Mutating a minibinder against a HEPN domain-containing protein

Target, a HEPN domain-containing protein from the Patescibacteria group: MNKDEAVMVWINGAKRDKKMAEDSFVMKHYDWSLFFWQLVLEKVLKAVLLLREKEIIWTHNLTLLAKRAEITLTEDEMKELNEISTFNIEARYENIKSEFYLKANKKFASSWVIICNKFYKKFIMEIEK

Starting binder: SMSPEEIMKKINEKLAEIAAGKLSEEEKYETTGEIFSLLYELDQFEGTGEKILAVYEELKKLQ

This is the structural model for those sequences.
Amino acid sequence: MNKDEAVMVWINGAKRDKKMAEDSFVMKHYDWSLFFWQLVLEKVLKAVLLLREKEIIWTHNLTLLAKRAEITLTEDEMKELNEISTFNIEARYENIKSEFYLKANKKFASSWVIICNKFYKKFIMEIEK
Amino acid sequence: SMSPEEIMKKINEKLAEIAAGKLSEEEKYETTGEIFSLLYELDQFEGTGEKILAVYEELKKLQ
């Protein structure tokens, strides 16, 4: 598999997760919607790493991935990515009710979806030259 | 650590539970969340993208 094909594998995975994030939001599973949005950004960043011939780091830390990909981030963007990075862990609680489930209502999720879409567009532009 | 086949079996069982129409709204919500967790596990395997999308289309139909 050549580099361009491998990059597209990551991008197609991200697009699949984006559909998951959008569909789960419509189903009112806001915690899972934010969980899938974290995976979207993670996969796009891994695609950027691969495109730039950087070693893939196996982490959910989006700020670390973006820095390794040599993407410029403001202080505010780092704080936002740090928060989004937590959605992967918080959404996996096994209890019927978790702190994240209660926190991730429609208003909370709607605001973070806007921010996740901003980062999606920012990172995808690094792939589309 | 389940195989993709075992994951799909569990997903299909839960889809069938929703489709049977005997779950309360709370039970449907919980079962749907369990399917999302299984889809996350399935996504860790290569070549499962078409199966994942098919599950999403079925979930949308059952809503």
């Amino acid at each position: 598999m050549n580099k361009d094909e491998a990059v597209m594998v990551w991008i197609n995975g991200a697009k699949r997760d984006k559909k998951m994030a959008e569909d789960s939001f419509v189903m009112k599973h806001y915690d899972w919607s934010l969980f899938f949005w974290q995976l979207v950004l993670e996969k796009v960043l891994k695609a950027v790493l691969l495109l730039r011939e950087k070693e893939i780091i196996w982490t959910h830390n989006l700020t670390l991935l973006a820095k390794r990909a040599e993407i410029t981030l403001t202080e505010d963007e780092m704080k936002e990515l740090n928060e989004i990075s937590t959605f992967n862990i918080e959404a996996r609680y096994e209890n019927i009710k978790s702190e994240f489930y209660l926190k991730a209502n429609k208003k909370f999720a709607s605001s973070w979806v806007i921010i996740c879409n901003k980062f999606y567009k920012k990172f995808i532009m690094e792939i589309e030259k | 650590s389940m195989s993709p086949e075992e994951i799909m079996k569990k997903i299909n069982e839960k889809l069938a539970e929703i489709a049977a129409g005997k779950l309360s709204e709370e039970e449907k919500y919980e079962t749907t969340g369990e399917i999302f967790s299984l889809l996350y596990e399935l996504d860790q395997f290569e070549g499962t993208g078409e199966k994942i999308l098919a599950v999403y289309e079925e979930l949308k139909k059952l809503q």

All structures and binding changes described here are computational predictions rather than experimental observations.

Mutant 1. F36V shrinks the binder's Phe36, which rests against the target's Ser24, His29, Trp32 and Phe36. How does it compare with the reference, the best design so far, here the starting binder? Result: predicted binding is weaker. No reliable bound arrangement emerges, and valine is probably too short to fill the ring's place.

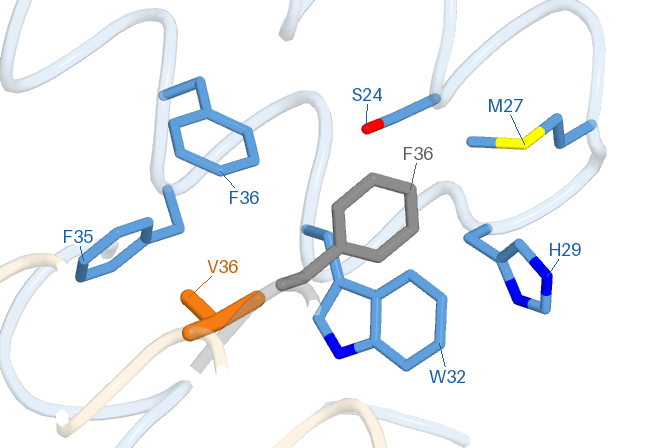
F36V near target Ser24, His29, Trp32 and Phe36, with the old side chain gray, the new one orange and target residues blue. These views use one predicted model apiece and draw its polar contacts as dashes; the discussion ignores those that don't recur across predictions.

Mutant 2. F36M puts a longer, flexible hydrophobic chain at the same binder position. Can methionine stand in for the ring? Result: predicted binding is weaker, and the binder's placement is uncertain. The target's aromatic residues may favor a flat, rigid partner.

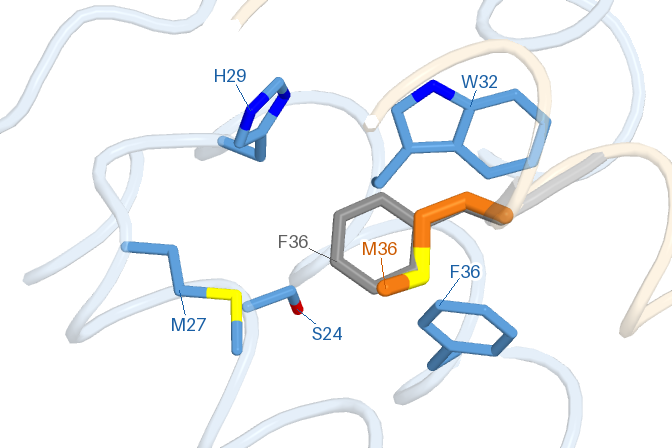
F36M, laid onto the reference structure, near target His29, Trp32 and Phe36.

Mutant 3. T32N+F36W enlarges that ring and replaces the binder's Thr32, which touches target His29, with asparagine. Is a bigger aromatic useful? Result: the model predicts weaker binding and gives no trustworthy complex. Tryptophan may crowd the site, but either mutation could be responsible.

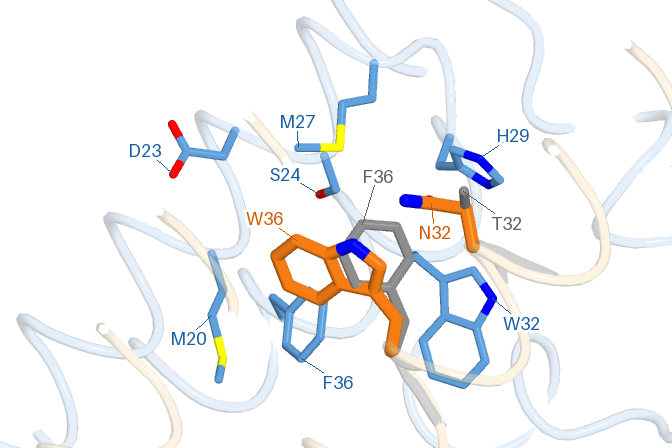
T32N+F36W, laid onto the reference structure, near target Met27, His29 and Trp32.

Mutant 4. Y29F removes the hydroxyl from the binder's Tyr29, which lies against target His29 and Tyr101. Is the ring alone enough? Result: predicted binding is weaker, with no dependable placement. Since only the hydroxyl differs, it probably makes a useful polar interaction.

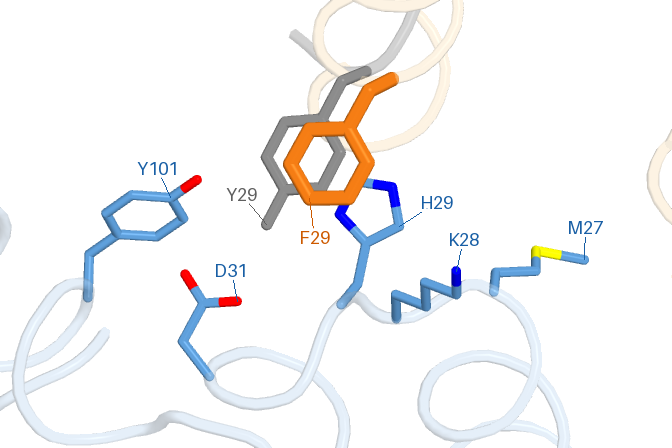
Y29F near target Lys28, His29 and Tyr101.

Mutant 5. Y29W offers target His29 and Tyr101 a broader ring with its own hydrogen-bond donor. Can it replace tyrosine? Result: binding is predicted to weaken, and the complex is uncertain. Tyrosine's shape and the position of its polar tip may both matter.

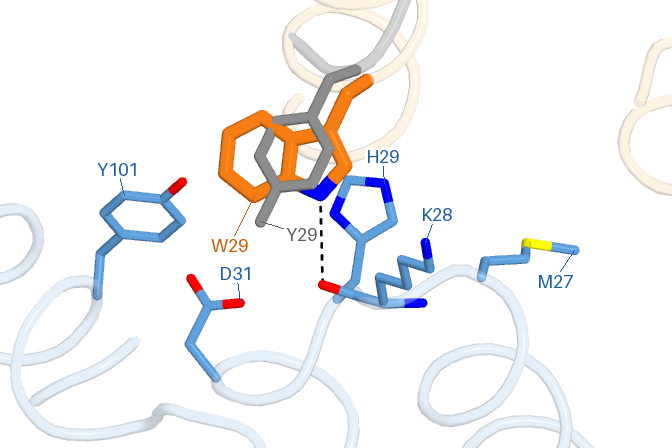
Y29W near target Lys28, His29 and Tyr101.

Mutant 6. S37A+Y56H changes the binder's Ser37, which touches target Trp32, and Tyr56, which touches target Met20 and Asp23. What do two smaller side chains do? Result: predicted binding is much stronger, and this mutant becomes the reference. Ala37 still meets Trp32. His56 keeps tyrosine's partners, reaches target Lys19 and hydrogen-bonds to Asp23, while binder Lys60 gains contact with target Met27. The hydrogen bond is a plausible cause, though this mutant alone cannot separate the mutations.

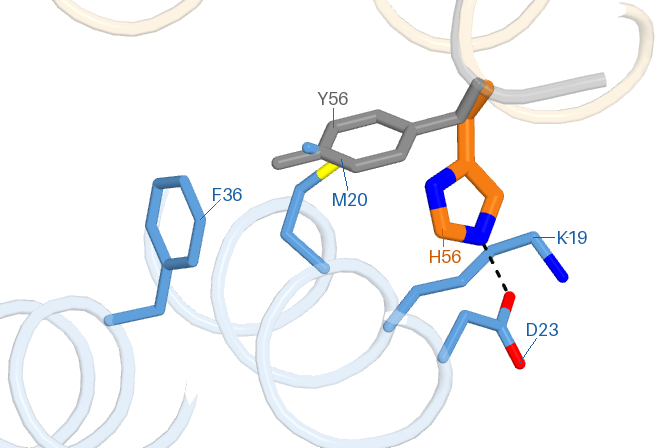
Y56H near target Lys19, Met20 and Asp23.

Mutant 7. T32I+A37V adds hydrophobic bulk at the binder's Thr32, beside target His29, and Ala37, beside target Trp32. Is there room? Result: predicted binding is much weaker, and no convincing complex forms. Either side chain might crowd its neighbor, and both are branched near the backbone, which helices tolerate less well than alanine.

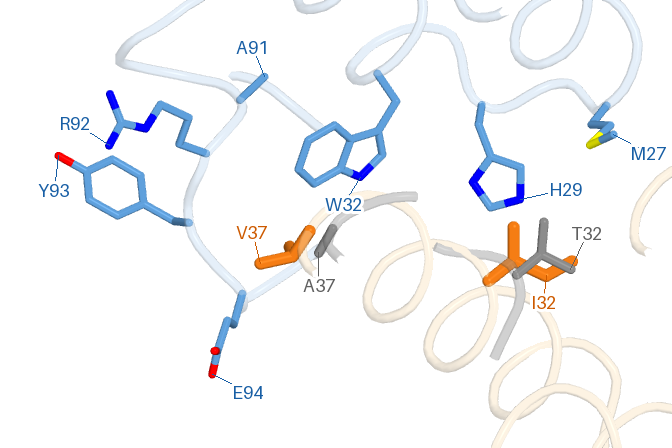
T32I+A37V near target His29, Trp32 and Arg92.

Mutant 8. Y29H+E41W replaces the binder's Tyr29, against target His29 and Tyr101, and Glu41, which forms a salt bridge with target Arg92. How does the exchange fare? Result: predicted binding is weaker. The binder's new histidine hydrogen-bonds to target His29 but misses Tyr101, and Trp41 finds no lasting partner. Losing either the ring contact or the salt bridge could explain this.

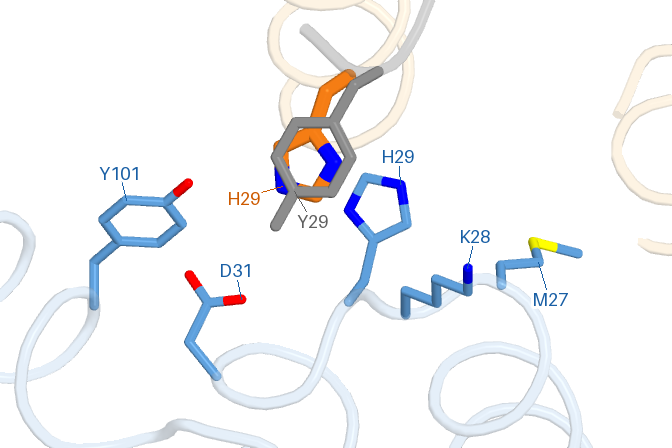
Y29H near target His29 and Tyr101.

Mutant 9. G49K places a long, positive side chain at the binder's Gly49, which only grazes target Arg16. Does filling this spot help? Result: the model predicts much weaker binding and cannot place the binder reliably. Lysine may lack space, or be repelled by the arginine.

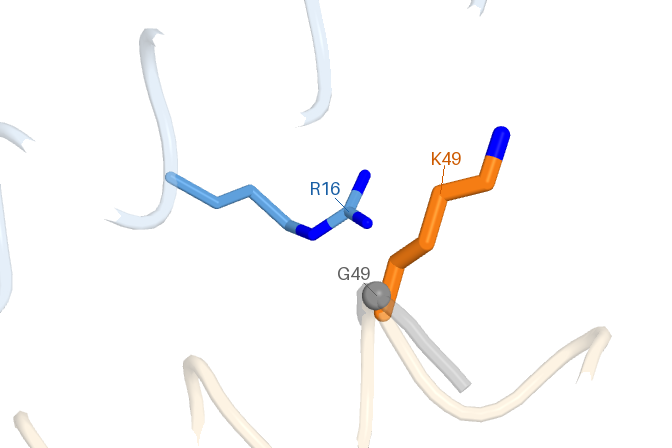
G49K near target Arg16.

Mutant 10. Y29K+F36I replaces the binder's Tyr29, against target His29 and Tyr101, and Phe36, against target Ser24, His29, Trp32 and Phe36. Can non-aromatic chains do their work? Result: predicted binding is much weaker, with no credible arrangement. The blame cannot be divided, but both positions have already proved sensitive.

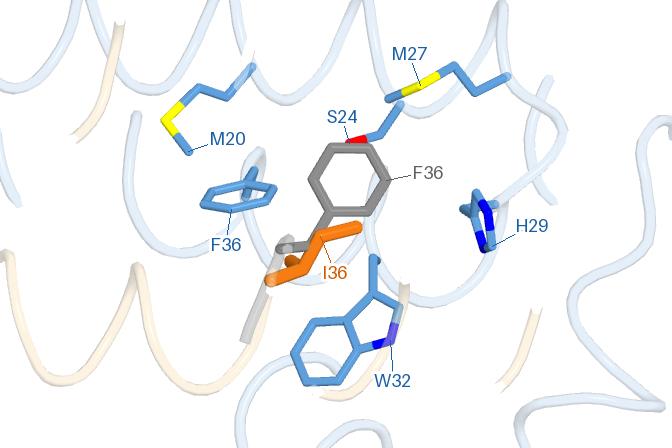
F36I near target Ser24, His29, Trp32 and Phe36.

Mutant 11. A37S returns the binder's Ala37, against target Trp32, to serine. How much does this position matter? Result: predicted binding is essentially unchanged, and the reference keeps alanine. Serine touches Trp32 too, so either small residue seems to fit. Because this mutant differs from the start only by Y56H, that mutation evidently supplied the gain in mutant 6.

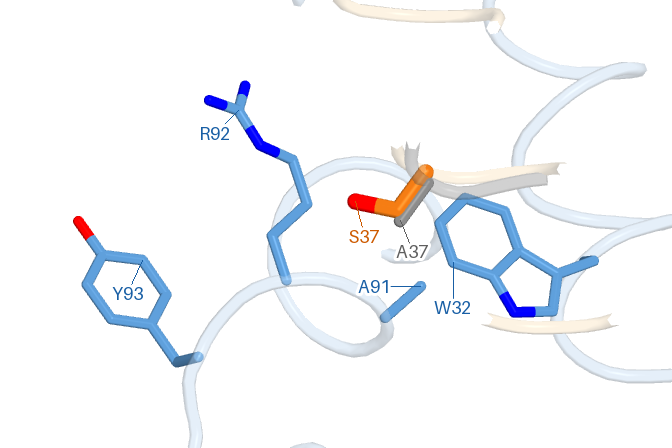
A37S near target Trp32.

Mutant 12. Y29G removes the binder side chain that meets target His29 and Tyr101. Can the interface spare it? Result: predicted binding is much weaker. Glycine hardly reaches His29 and loses Tyr101. The missing ring probably leaves a gap, and glycine may also loosen the helix.

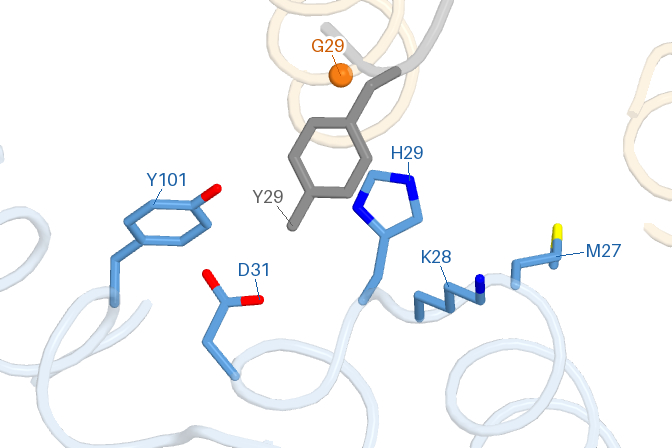
Y29G near target His29 and Tyr101.

Mutant 13. E30L+F36V changes the binder's Glu30, which has no persistent target partner, and again shrinks Phe36 beside target His29 and Trp32. Does leucine alter the picture? Result: binding is predicted to be much weaker, and the complex is unresolved. F36V was unfavorable alone, and leucine evidently does not rescue it.

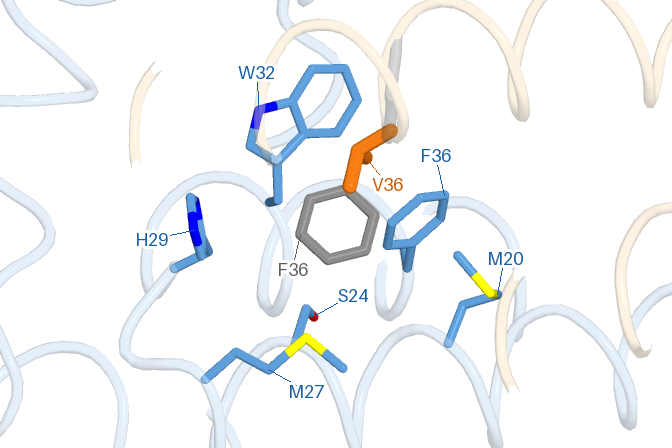
F36V, laid onto the reference structure, near target His29, Trp32 and Phe36.

Mutant 14. Y40L replaces the binder's Tyr40, which lies against target Phe35 and Leu39. Will another hydrophobic residue serve? Result: predicted binding is much weaker. Leucine keeps Phe35 and touches target Trp32, but loses Leu39. Spanning this patch seems to need tyrosine's reach.

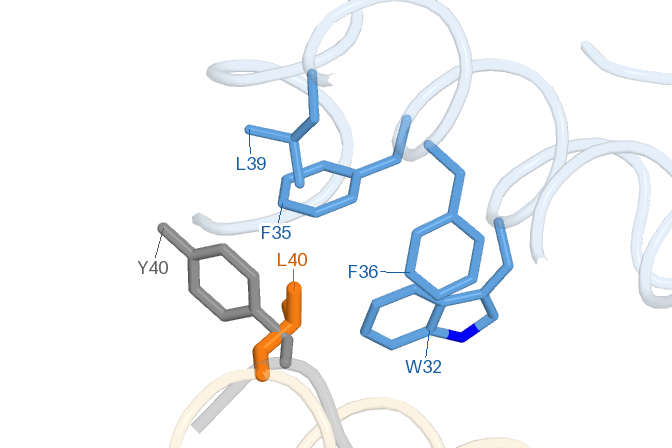
Y40L near target Trp32, Phe35 and Leu39.

Mutant 15. Y29V+L53I changes the binder's Tyr29, against target His29 and Tyr101, and Leu53, against target Arg16. Do these branched replacements fit? Result: predicted binding is much weaker. Both keep their predecessors' partners, although binder Lys60 loses target Met27. These contacts hardly explain so large a drop, and neither mutation can be singled out.

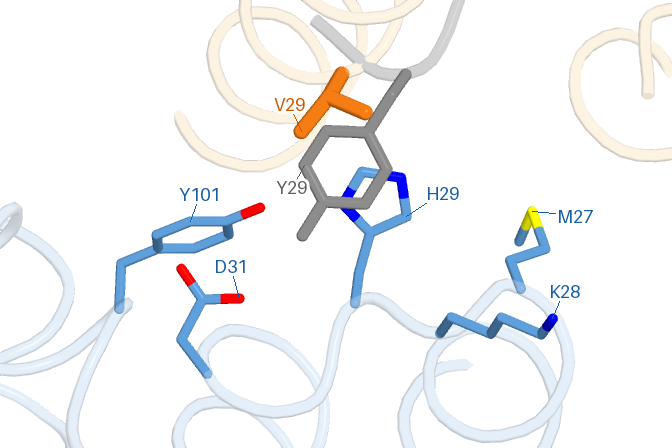
Y29V near target His29 and Tyr101.

Mutant 16. G33H adds a ring at the binder's Gly33, which only brushes target His29 and Trp32. Is this space worth filling? Result: predicted binding is weaker. Yet His33 touches target His29, Trp32 and Ile96 and hydrogen-bonds to Asp31 and Trp32. Binder Phe36 also gains target Met27, and binder Leu53 gains target Lys19. The contacts do not explain the loss, a reminder that more of them need not help.

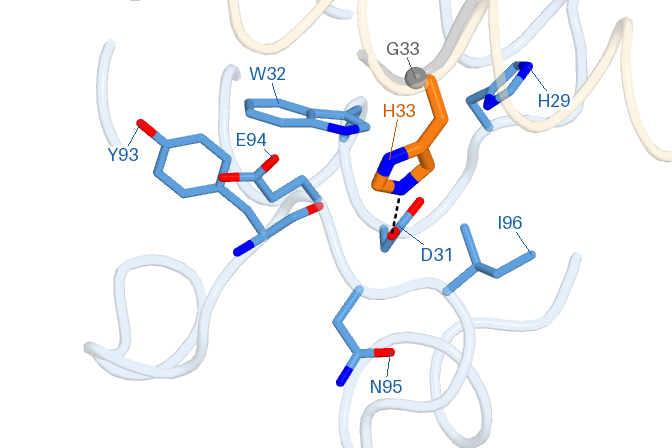
G33H near target His29, Asp31, Trp32 and Ile96.

Mutant 17. G33R puts a long, positive side chain at the same glycine, beside target His29 and Trp32. How does arginine fare? Result: predicted binding is stronger, making this the new reference. Arg33 forms a salt bridge with target Asp31, hydrogen-bonds to His29 and lies against His29, Trp32 and Tyr101. Its flat, charged tip probably suits an acid surrounded by aromatic rings.

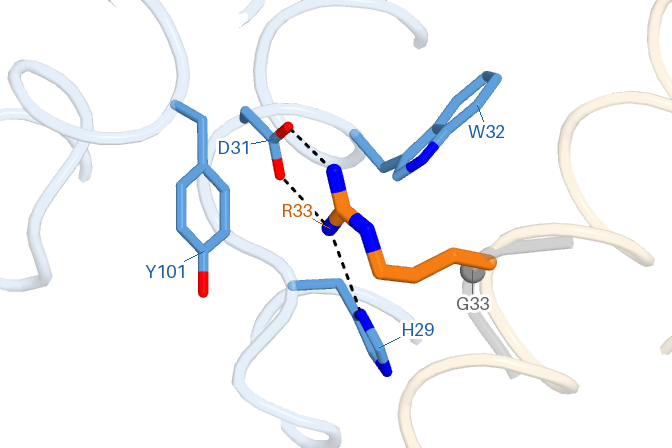
G33R near target His29, Asp31, Trp32 and Tyr101.

Mutant 18. R33K keeps the positive charge of the binder's Arg33, which engages target His29, Asp31, Trp32 and Tyr101. Is charge sufficient? Result: predicted binding is much weaker. Lysine retains only Trp32, although binder Ile52 gains target Met20. Arginine's reach and broad hydrogen-bonding group appear to matter beyond its charge.

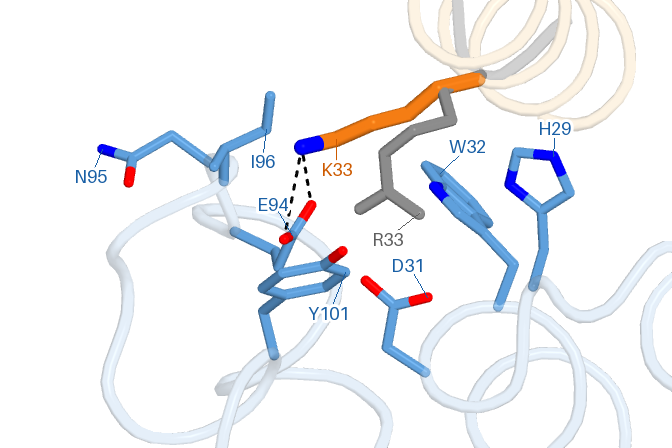
R33K near target His29, Asp31, Trp32 and Tyr101.

Mutant 19. H56W enlarges the binder's His56, which touches target Lys19 and Met20 and hydrogen-bonds to Asp23. Does a larger ring suit this site? Result: predicted binding is stronger, and the mutation is kept. Trp56 gives up Lys19 but preserves Met20 and the Asp23 hydrogen bond, and extends to target Ser24, Met27 and Phe36. Binder Ile52 also gains Met20. Like histidine, tryptophan has a ring nitrogen that can donate a hydrogen bond, and it likely benefits from covering more hydrophobic surface.

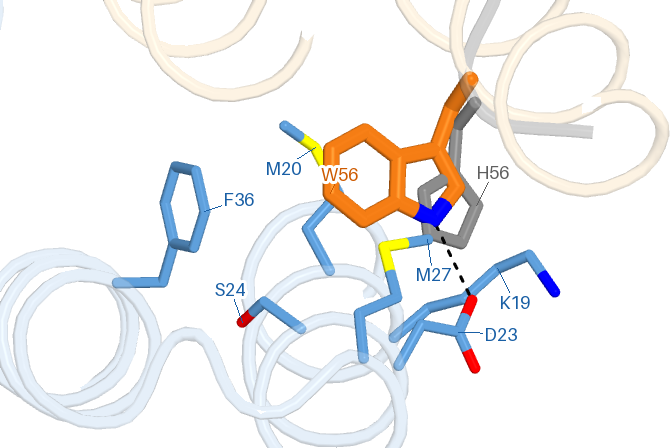
H56W near target Met20, Asp23, Ser24, Met27 and Phe36.

The best design overall is mutant 19, carrying G33R+S37A+Y56W relative to the start. Its modelled interface is confident, and its predicted binding is much stronger than the starting binder's.

Final binder: SMSPEEIMKKINEKLAEIAAGKLSEEEKYETTREIFALLYELDQFEGTGEKILAVWEELKKLQ

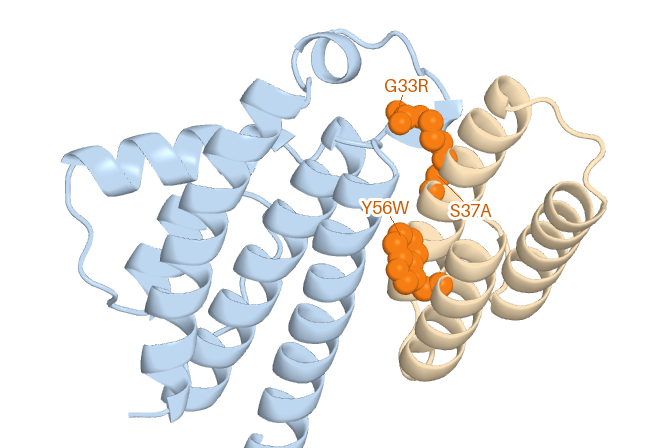
The final complex, with the target pale blue, the binder pale orange and side chains that differ from the start as orange spheres.

For this target, the predictions favor specific aromatics along the binder's second helix. Tyr29 meets target His29 and, in the final model, hydrogen-bonds to the backbone of target Lys28. Phe36 fits among target Ser24, Met27, His29, Trp32 and Phe36, and Tyr40 spans target Phe35 and Leu39. Binder position 33 favors arginine, which pairs with target Asp31, while position 37 accepts alanine or serine beside target Trp32. On the third helix, position 56 favors a ring that hydrogen-bonds to target Asp23, especially tryptophan, which also covers target Met20 and Met27. Salt bridges from binder Asp43 to target Arg16 and Lys43, and from binder Glu57 to target Lys19, persist but were not tested.

The predictions argue against replacing the binder's Tyr29, Phe36 or Tyr40, against histidine or lysine at 33, against lysine at 49 near target Arg16, and against adding bulk at 32 and 37 together. A similar charge or hydrophobicity is seldom enough here: the favored side chains also seem to match the target in shape and in where they place their polar groups.